# Mutating a minibinder against phospholipase D

Target, a Bacteroidota/Chlorobiota group phospholipase D (possibly one domain): MEQISKAYFSPGDDCFNAVKQYLENAKTSLQICVFTISDNRISEIIKDLYHGGIDLRIITDNDKRFDEGSDIESLLKTGVRIKADDSNQHMHHKFAIIDNKIVLTGSFNWTRSASKVNYENMLVINHINTVNQYIIEFEKLWNKFNHISLNNNIKS

Starting 84-residue binder: SEADLLEELKNMKSDSEEAYEIFNKIYEKFRRKLPDSKVFHEFVITFLEYIMLAEEEEKDLKKLEELKQELMELYKQLEEEQNQ

Folding the sequences together gives this model.
């Protein structure tokens, strides 16, 4: 694989288009560690990948899953494995790992406002030691955090 | 088979390419079978630490051997967990 080290910026569609491009090209696995997921264009790609058989895991913020417009409930209904912390601290990462070979990382949440109005950055990199460091971070959080569920009784 | 992969771990040398090949075999064996296993995810963390250390120009051979022993123990636990 040719070396990748490329930056994208918002406002504008460059970060969104890069997320779309790299997610759609995933072949085997996808680990998502993103603070806020509310752009349904991205969430539909995630659902398509899940139905296509991709090994998919999501870590997101516990509080943000309840925000209006959050796509976390619809992803849970699809069957995607999702974990979040149960602390008062935010899981504020915004990275994804594709096929254990490519990392997307930066300030870009997966929201429409991150494209439309915010000044965001995103780096795409495939340097193997850097990717392995992100895999290690993801696995540490995956072991630490708990599955979240659709059960309305938990909120009551 | 399971005996073959434990033997591959045991005979693994401090070569990052060989280590990554063995890692991928074990990763693919367990990632869908034990998706919530803390032992599996600790194995992934420990093996990637091994690989990164094995990539260094001047390798810490003592630490690499320590990590290898941890990997063998974790692998045995994975096999036990799979059979439950």
């Amino acid at each position: 694989m040719e070396q990748i080290s490329k930056a994208y910026f918002s406002p504008g569609d460059d970060c969104f288009n890069a997320v779309k491009q790299y997610l759609e090209n995933a072949k085997t696995s996808l680990q998502i560690c993103v603070f806020t997921i509310s752009d349904n264009r991205i969430s539909e790609i995630i659902k398509d990948l899940y139905h296509g058989g991709i090994d998919l895991r999501i870590i997101t913020d516990n509080d943000k899953r309840f925000d209006e417009g959050s796509d976390i409930e619809s992803l849970l209904k699809t069957g995607v494995r999702i974990k979040a912390d149960d602390s008062n601290q935010h899981m504020h990462h915004k990275f994804a790992i594709i096929d254990n070979k490519i990392v997307l990382t930066g300030s870009f949440n997966w929201t429409r406002s991150a494209s439309k109005v915010n000044y965001e950055n995103m780096l795409v990199i495939n340097h193997i030691n850097t990717v392995n460091q992100y895999i290690i971070e993801f696995e540490k959080l995956w072991n630490k955090f708990n599955h979240i569920s659709l059960n309305n009784n938990i909120k009551s | 088979s399971e005996a073959d992969l434990l033997e591959e771990l045991k005979n693994m040398k401090s070569d990052s390419e060989e280590a990554y090949e063995i890692f991928n075999k074990i990763y693919e064996k367990f990632r869908r079978k034990l998706p919530d296993s803390k032992v599996f995810h600790e194995f992934v963390i420990t093996f990637l630490e091994y690989i990164m250390l094995a990539e260094e120009e001047e390798k810490d051979l003592k630490k690499l051997e320590e990590l290898k022993q941890e990997l063998m123990e974790l692998y045995k636990q994975l096999e036990e967990e799979q059979n439950q």

Binder helix 3 lay along a target helix bearing I135, I136 and E139. Helix 2 and the following loop reached from target I128 to a polar patch around target D55, R57 and R81.

All structures and binding changes were computed, not measured. Each variant was compared with its parent, the best design up to that point.

## S16Q+Y20Q+P35S

Binder S16 had no stable contact, Y20 rested against target I128, and the P35 backbone hydrogen-bonded to target W142. Predicted association was disfavored relative to the parent. Q16 and S35 gained hydrogen bonds to target N129 and R81, while Q20 made little contact and binder K38 left target N143. These mixed changes offered no clear explanation.

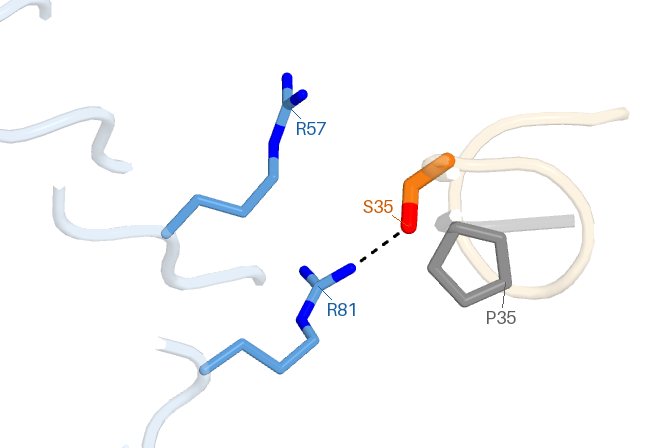
P35S near target R57 and R81, with the old side chain gray, the new orange and target residues blue. These views use one predicted model apiece and draw its polar contacts as dashes; a bond that most other predictions lack is treated as absent in the text.

## Y27F+R31N+H41P+L48K

Binder Y27 grazed target R57, R31 formed a salt bridge with target D55, H41 bonded to target E139 and W142, and L48 covered target I135 and I136. The modelled interaction was far weaker than the parent's. No reliable placement emerged; proline within helix 3 and a charge facing isoleucines were plausible causes.

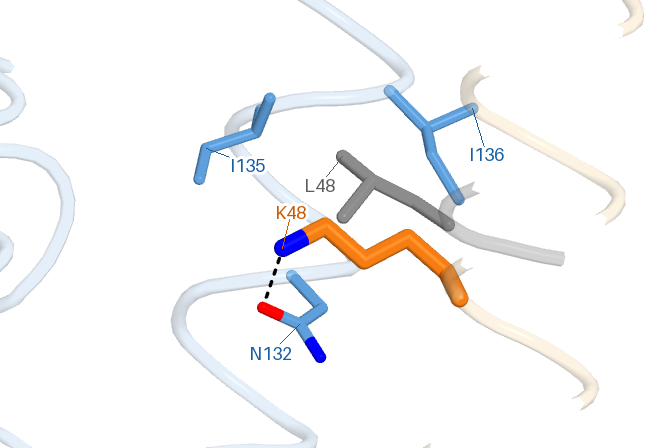
L48K near target N132, I135 and I136.

## Y20Q+R31S+P35S+E70K

Binder Y20, R31 and P35 contacted target I128, D55 and W142, respectively; E70 had no partner. In the model, these mutations probably raised affinity, and the variant became the parent. Q20, S31 and S35 hydrogen-bonded to target N132, D55 and R81, and binder Y27 gained bonds to target Q31, R57 and E139. Since Y20Q and P35S had also appeared in a losing variant, removing the bulky, positive R31 near two target arginines may have mattered.

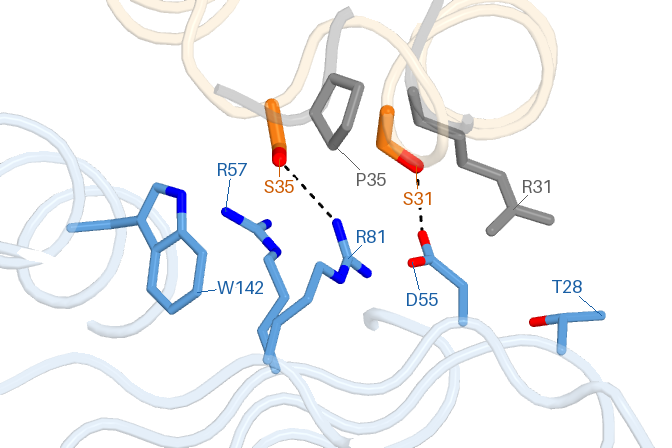
P35S and R31S near target D55, R57, R81 and W142.

## R32E+L48Q

Binder R32 contacted target G53 and D55, and L48 lay against target N132, I135 and I136. Predicted binding was likely looser than the parent's. E32 made only a backbone bond to target R81, while Q48 gained a bond to target N132 and binder Q20 lost its own. An acid near target D55, or an amide against isoleucines, may have been costly.

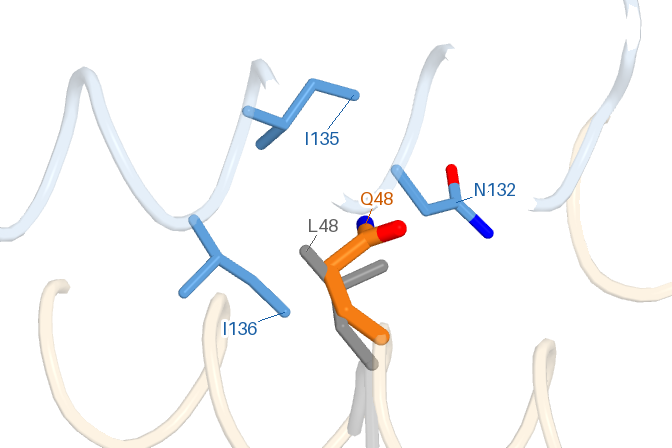
L48Q near target N132, I135 and I136.

## S16Q+I51S

Binder S16 lacked a partner, and I51 only brushed target N132. Predicted association was strongly favored over the parent, and both mutations were kept. Q16 met target I128 and hydrogen-bonded to N129, while binder M52 settled against target N129 and N132. Glutamine's reach and the smaller S51 may together have allowed a closer fit.

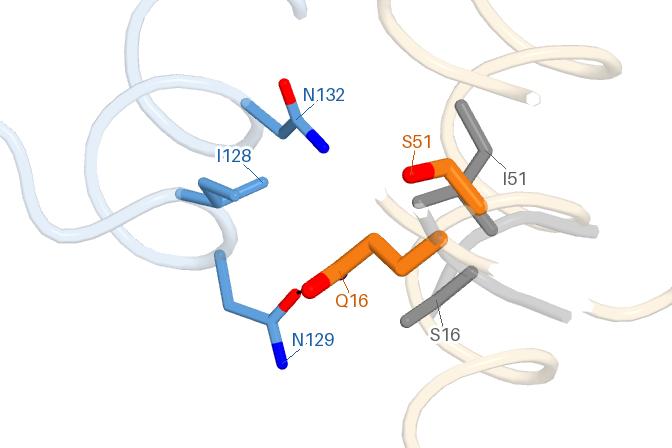
S16Q and I51S near target I128, N129 and N132.

## Y27H+S35L

Binder Y27 hydrogen-bonded to target Q31 and R57, and S35 to target R81 and W142. The computed interaction was much weaker than the parent's. The binder could not be placed with confidence, possibly because both hydroxyls serving the polar patch were gone.

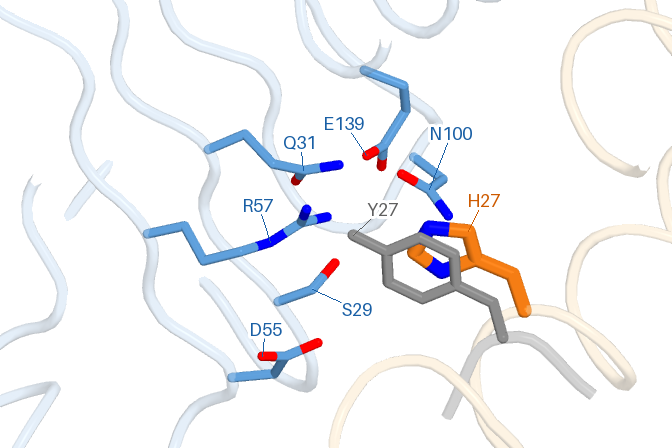
Y27H near target Q31, R57 and E139.

## Q16I+Y27W+I45F

Binder Q16 bonded to target N129, Y27 bonded to target Q31 and R57, and I45 grazed target I136. According to the model, affinity probably fell sharply. I16, W27 and F45 all lay against the target, but those hydrogen bonds disappeared, suggesting that added bulk could not replace polar pairing.

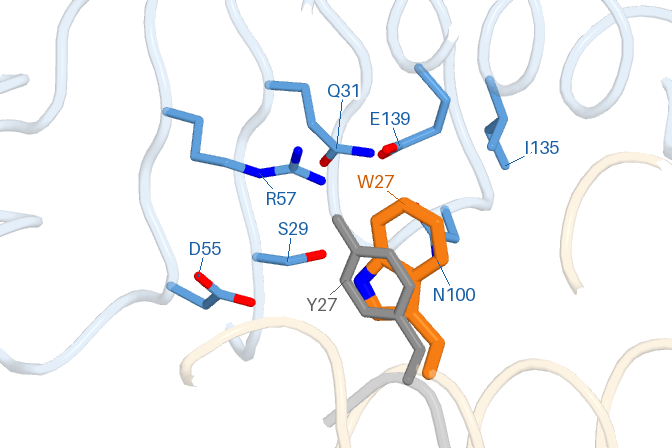
Y27W near target Q31, R57, N100, I135 and E139.

## E28L+H41Y+E55D

Binder E28 touched target T28, H41 lay against target E139 and N143, and E55 scarcely reached target N129. Predicted binding was likely tighter, and this variant became the parent. L28 stayed on target T28, Y41 added target K140, and binder D55 hydrogen-bonded to target N129. The larger ring and shorter acid may both have fitted better, though neither was tested alone.

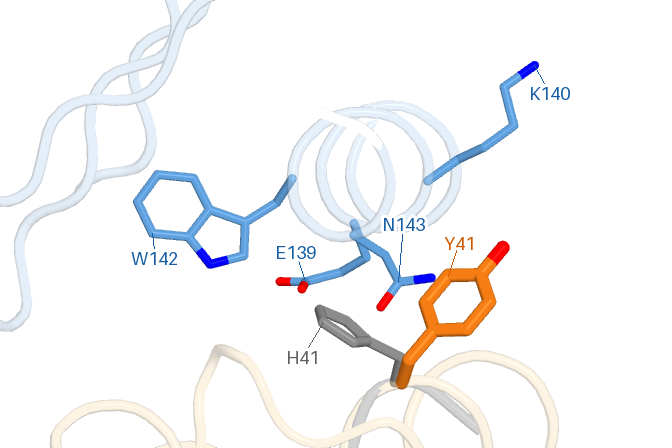
H41Y near target E139, K140, W142 and N143.

## S35M+D36Q

Binder S35 bonded to target R81, while D36 formed a salt bridge with target K83 and bonds to W142 and H147. Predicted association was strongly disfavored relative to the parent. M35 touched target R81 without bonding, and Q36 made only faint contact. The loop apparently depended on its polar links.

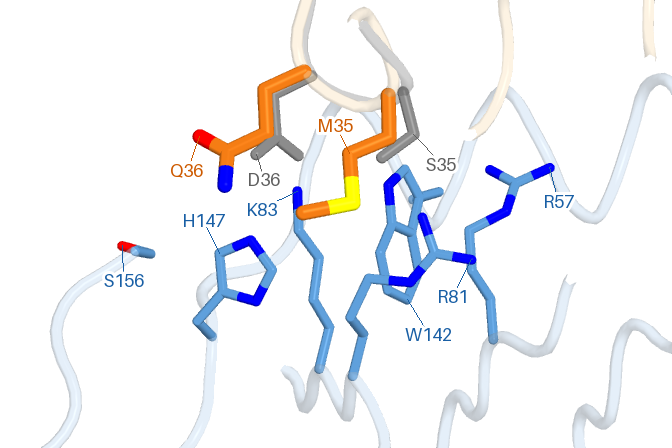
S35M and D36Q near target R81, K83, W142 and H147.

## E21D+I45V+E56K

Binder E21 and E56 had no lasting contacts, and I45 rested on target I136. The modelled interaction roughly matched that of the parent, which was retained. V45 only grazed target I136, suggesting that this contact contributed little.

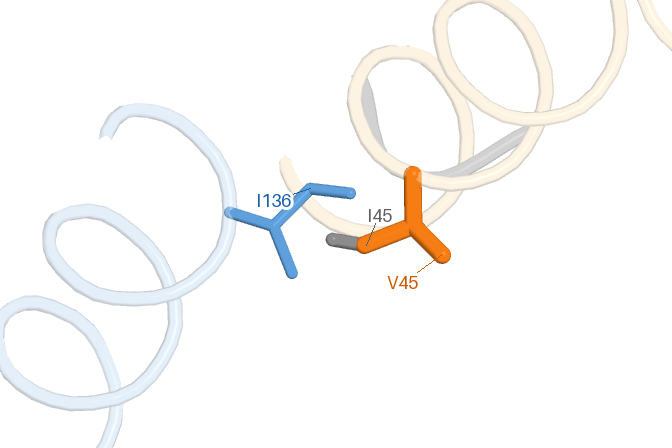
I45V near target I136.

## E17F+S35V

Binder E17 had no partner, while S35 sat against target R57 and W142 and bonded to R81. The model indicated that affinity probably dropped. F17 stayed unengaged; V35 kept the packing and backbone bond but lost the hydrogen bond to target R81, pointing to the missing hydroxyl.

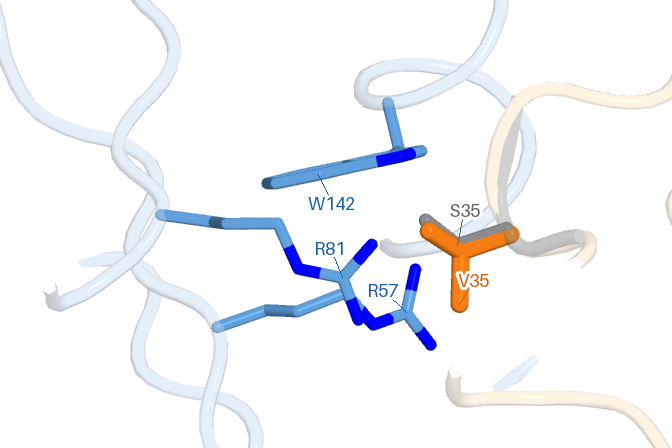
S35V near target R57, R81 and W142.

## L9I+I45V+Y50F+L71I

Of these binder residues, only I45 touched the target, at I136. Predicted binding was likely on par with the parent, which stayed in place. V45 again loosened that contact, and the conservative changes outside the interface appeared tolerated.

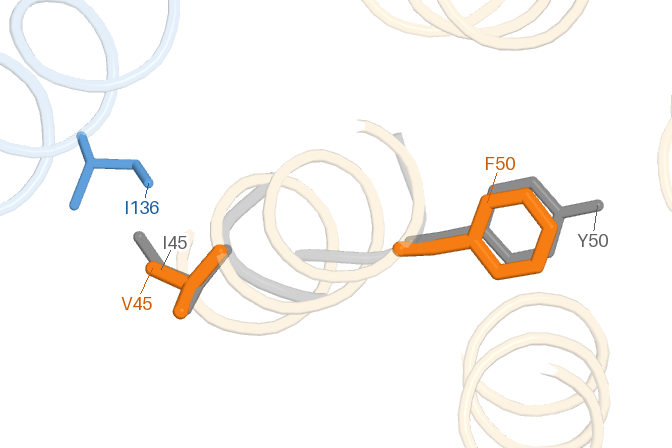
I45V and Y50F, shown with target I136.

## N24Q+S31N

Binder N24 hydrogen-bonded to target N100, and S31 to target D55 and, through its backbone, R81. Predicted association was comparable to the parent's, and neither mutation was kept. Q24 added bonds to target T28 and S29, and N31 to target R57. The new bonds may only have repaid the cost of displacing water.

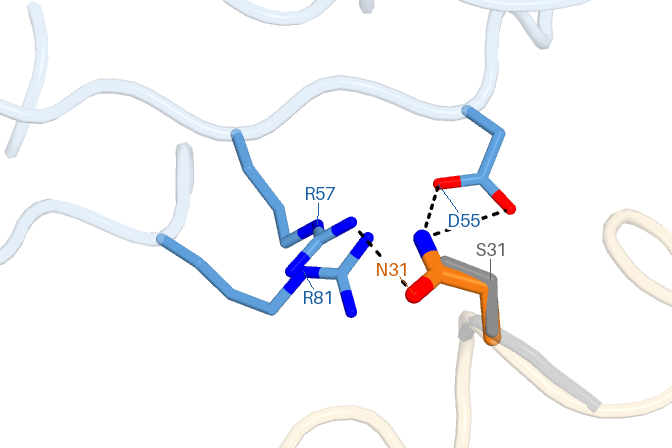
S31N near target D55, R57 and R81.

## Q16S+N24F+S35E+Y41H

Binder Q16, N24 and S35 bonded to target N129, N100 and R81, respectively, and Y41 covered target E139, K140 and N143. The computed interaction was far weaker than the parent's. No dependable complex emerged. Reverting two adopted mutations while enlarging two small polar residues may have disturbed several parts of the interface.

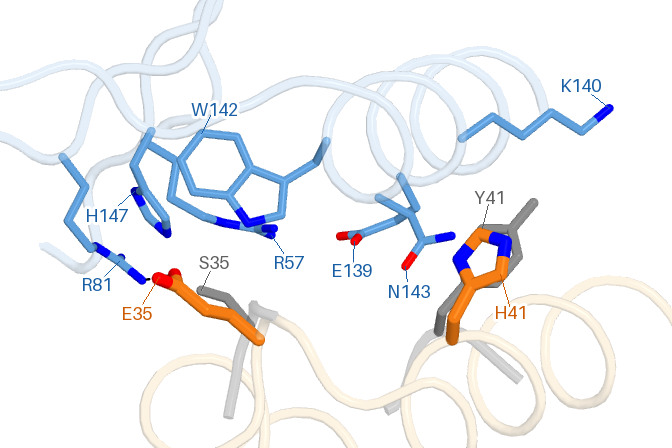
S35E and Y41H near target R57, R81, E139 and K140.

## E2G+L5Y+L28Q

Binder E2 and L5, in helix 1, lacked stable contacts, and L28 touched target T28. In the model, affinity probably did not change, and the parent was retained. Q28 still met target T28, suggesting that this position did not require a hydrophobic residue.

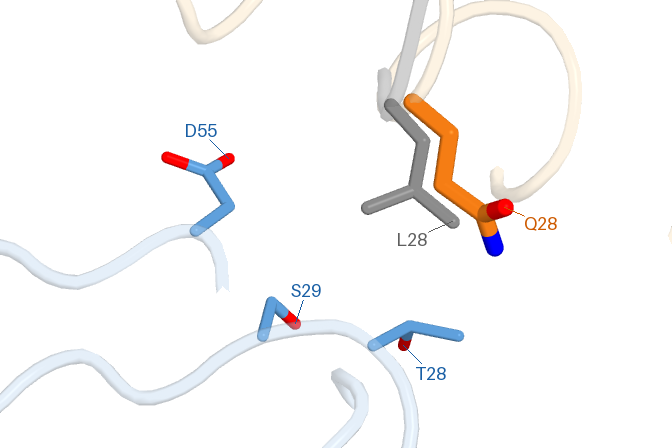
L28Q near target T28, S29 and D55.

## Q20A+F23I+F40Y+Y41F

Binder Q20 engaged target I128 and N132, F23 and F40 made marginal contacts, and Y41 lay on target E139, K140 and N143. Predicted binding was likely much looser than the parent's. F41 kept the ring's contacts, but A20 traded its partners for target K101, and binder Y27 and D36 lost bonds to target R57 and W142. Helix 2 may have shifted.

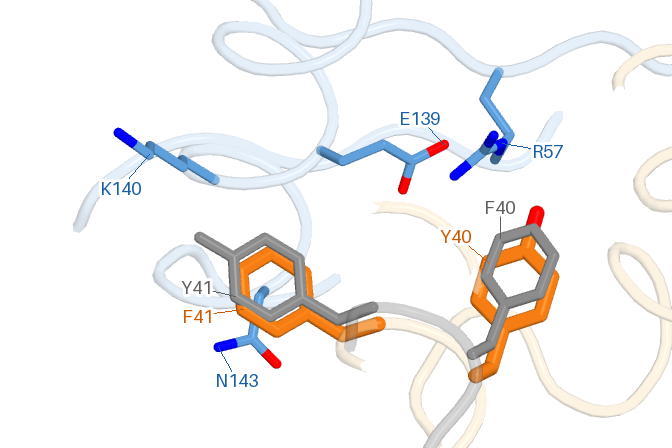
Y41F and F40Y near target R57, E139, K140 and N143.

## Q20I+L28G+F40K+I45E

Binder Q20 bonded to target N132, L28 and I45 touched target T28 and I136, and F40 skimmed target R57 and E139. Predicted association was heavily disfavored relative to the parent. The binder's position was uncertain; glycine in a helix and charges replacing hydrophobic residues could have harmed both fold and interface.

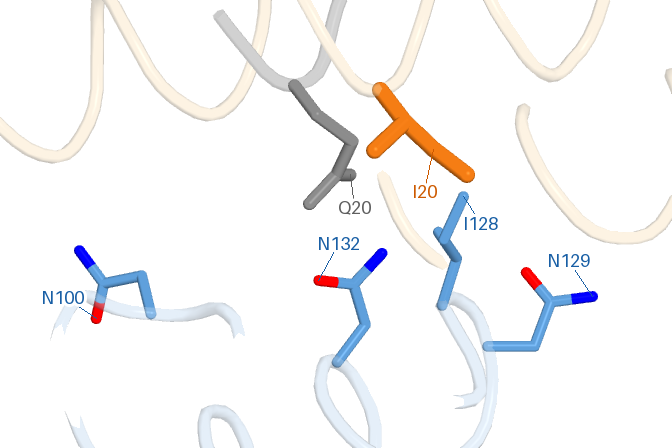
Q20I near target N100, I128, N129 and N132.

## N24D+Y27F+Y41I+S51F

Binder N24 bonded to target N100, Y27 bonded to target Q31 and R57, Y41 covered target E139, K140 and N143, and S51 brushed target N132. The modelled interaction was much weaker than the parent's. D24 gained a salt bridge to target K101, but F27 lost tyrosine's bonds, I41 reached only target N143, and F51 remained marginal. The losses presumably outweighed the new charge pair.

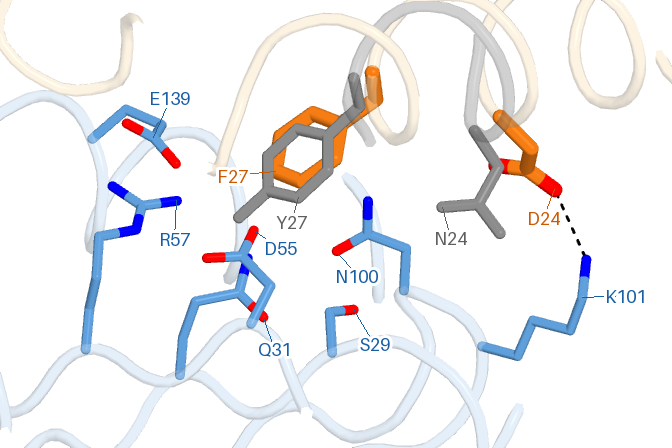
Y27F and N24D near target Q31, R57, N100 and K101.

## The final design and what the predictions favored

The best design carried S16Q+Y20Q+E28L+R31S+P35S+H41Y+I51S+E55D+E70K. It had a confidently modelled interface and was predicted to bind far better than the starting binder.

Final sequence: SEADLLEELKNMKSDQEEAQEIFNKIYLKFSRKLSDSKVFYEFVITFLEYSMLADEEEKDLKKLEELKQKLMELYKQLEEEQNQ

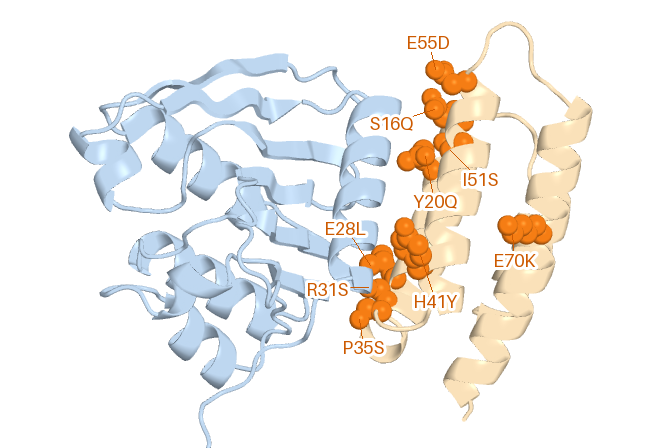
The final complex, with the target pale blue, the binder pale orange and mutated side chains as orange spheres.

The predictions favored precise polar pairing at the target's charged patch: binder Y27 for target Q31 and R57, serine or asparagine at binder position 31 for target D55, S35 for target R81, and D36 for target K83. Along the target helix, they favored binder glutamines at 16 and 20 to reach target N129 and N132, tyrosine at 41, hydrophobic L48 over target I135 and I136, and a small residue at 51. Because mutations came in groups, these individual preferences remained inferences.

Replacements of binder Y27 or S35 were the clearest changes to avoid, as every variant containing one was predicted to bind less well. Variants that replaced Q20 or made L48 polar also fared poorly. Binder positions 24, 28 and 45 tolerated glutamine, glutamine and valine, respectively, but extra hydrogen bonds or bulk did not by themselves improve predicted binding.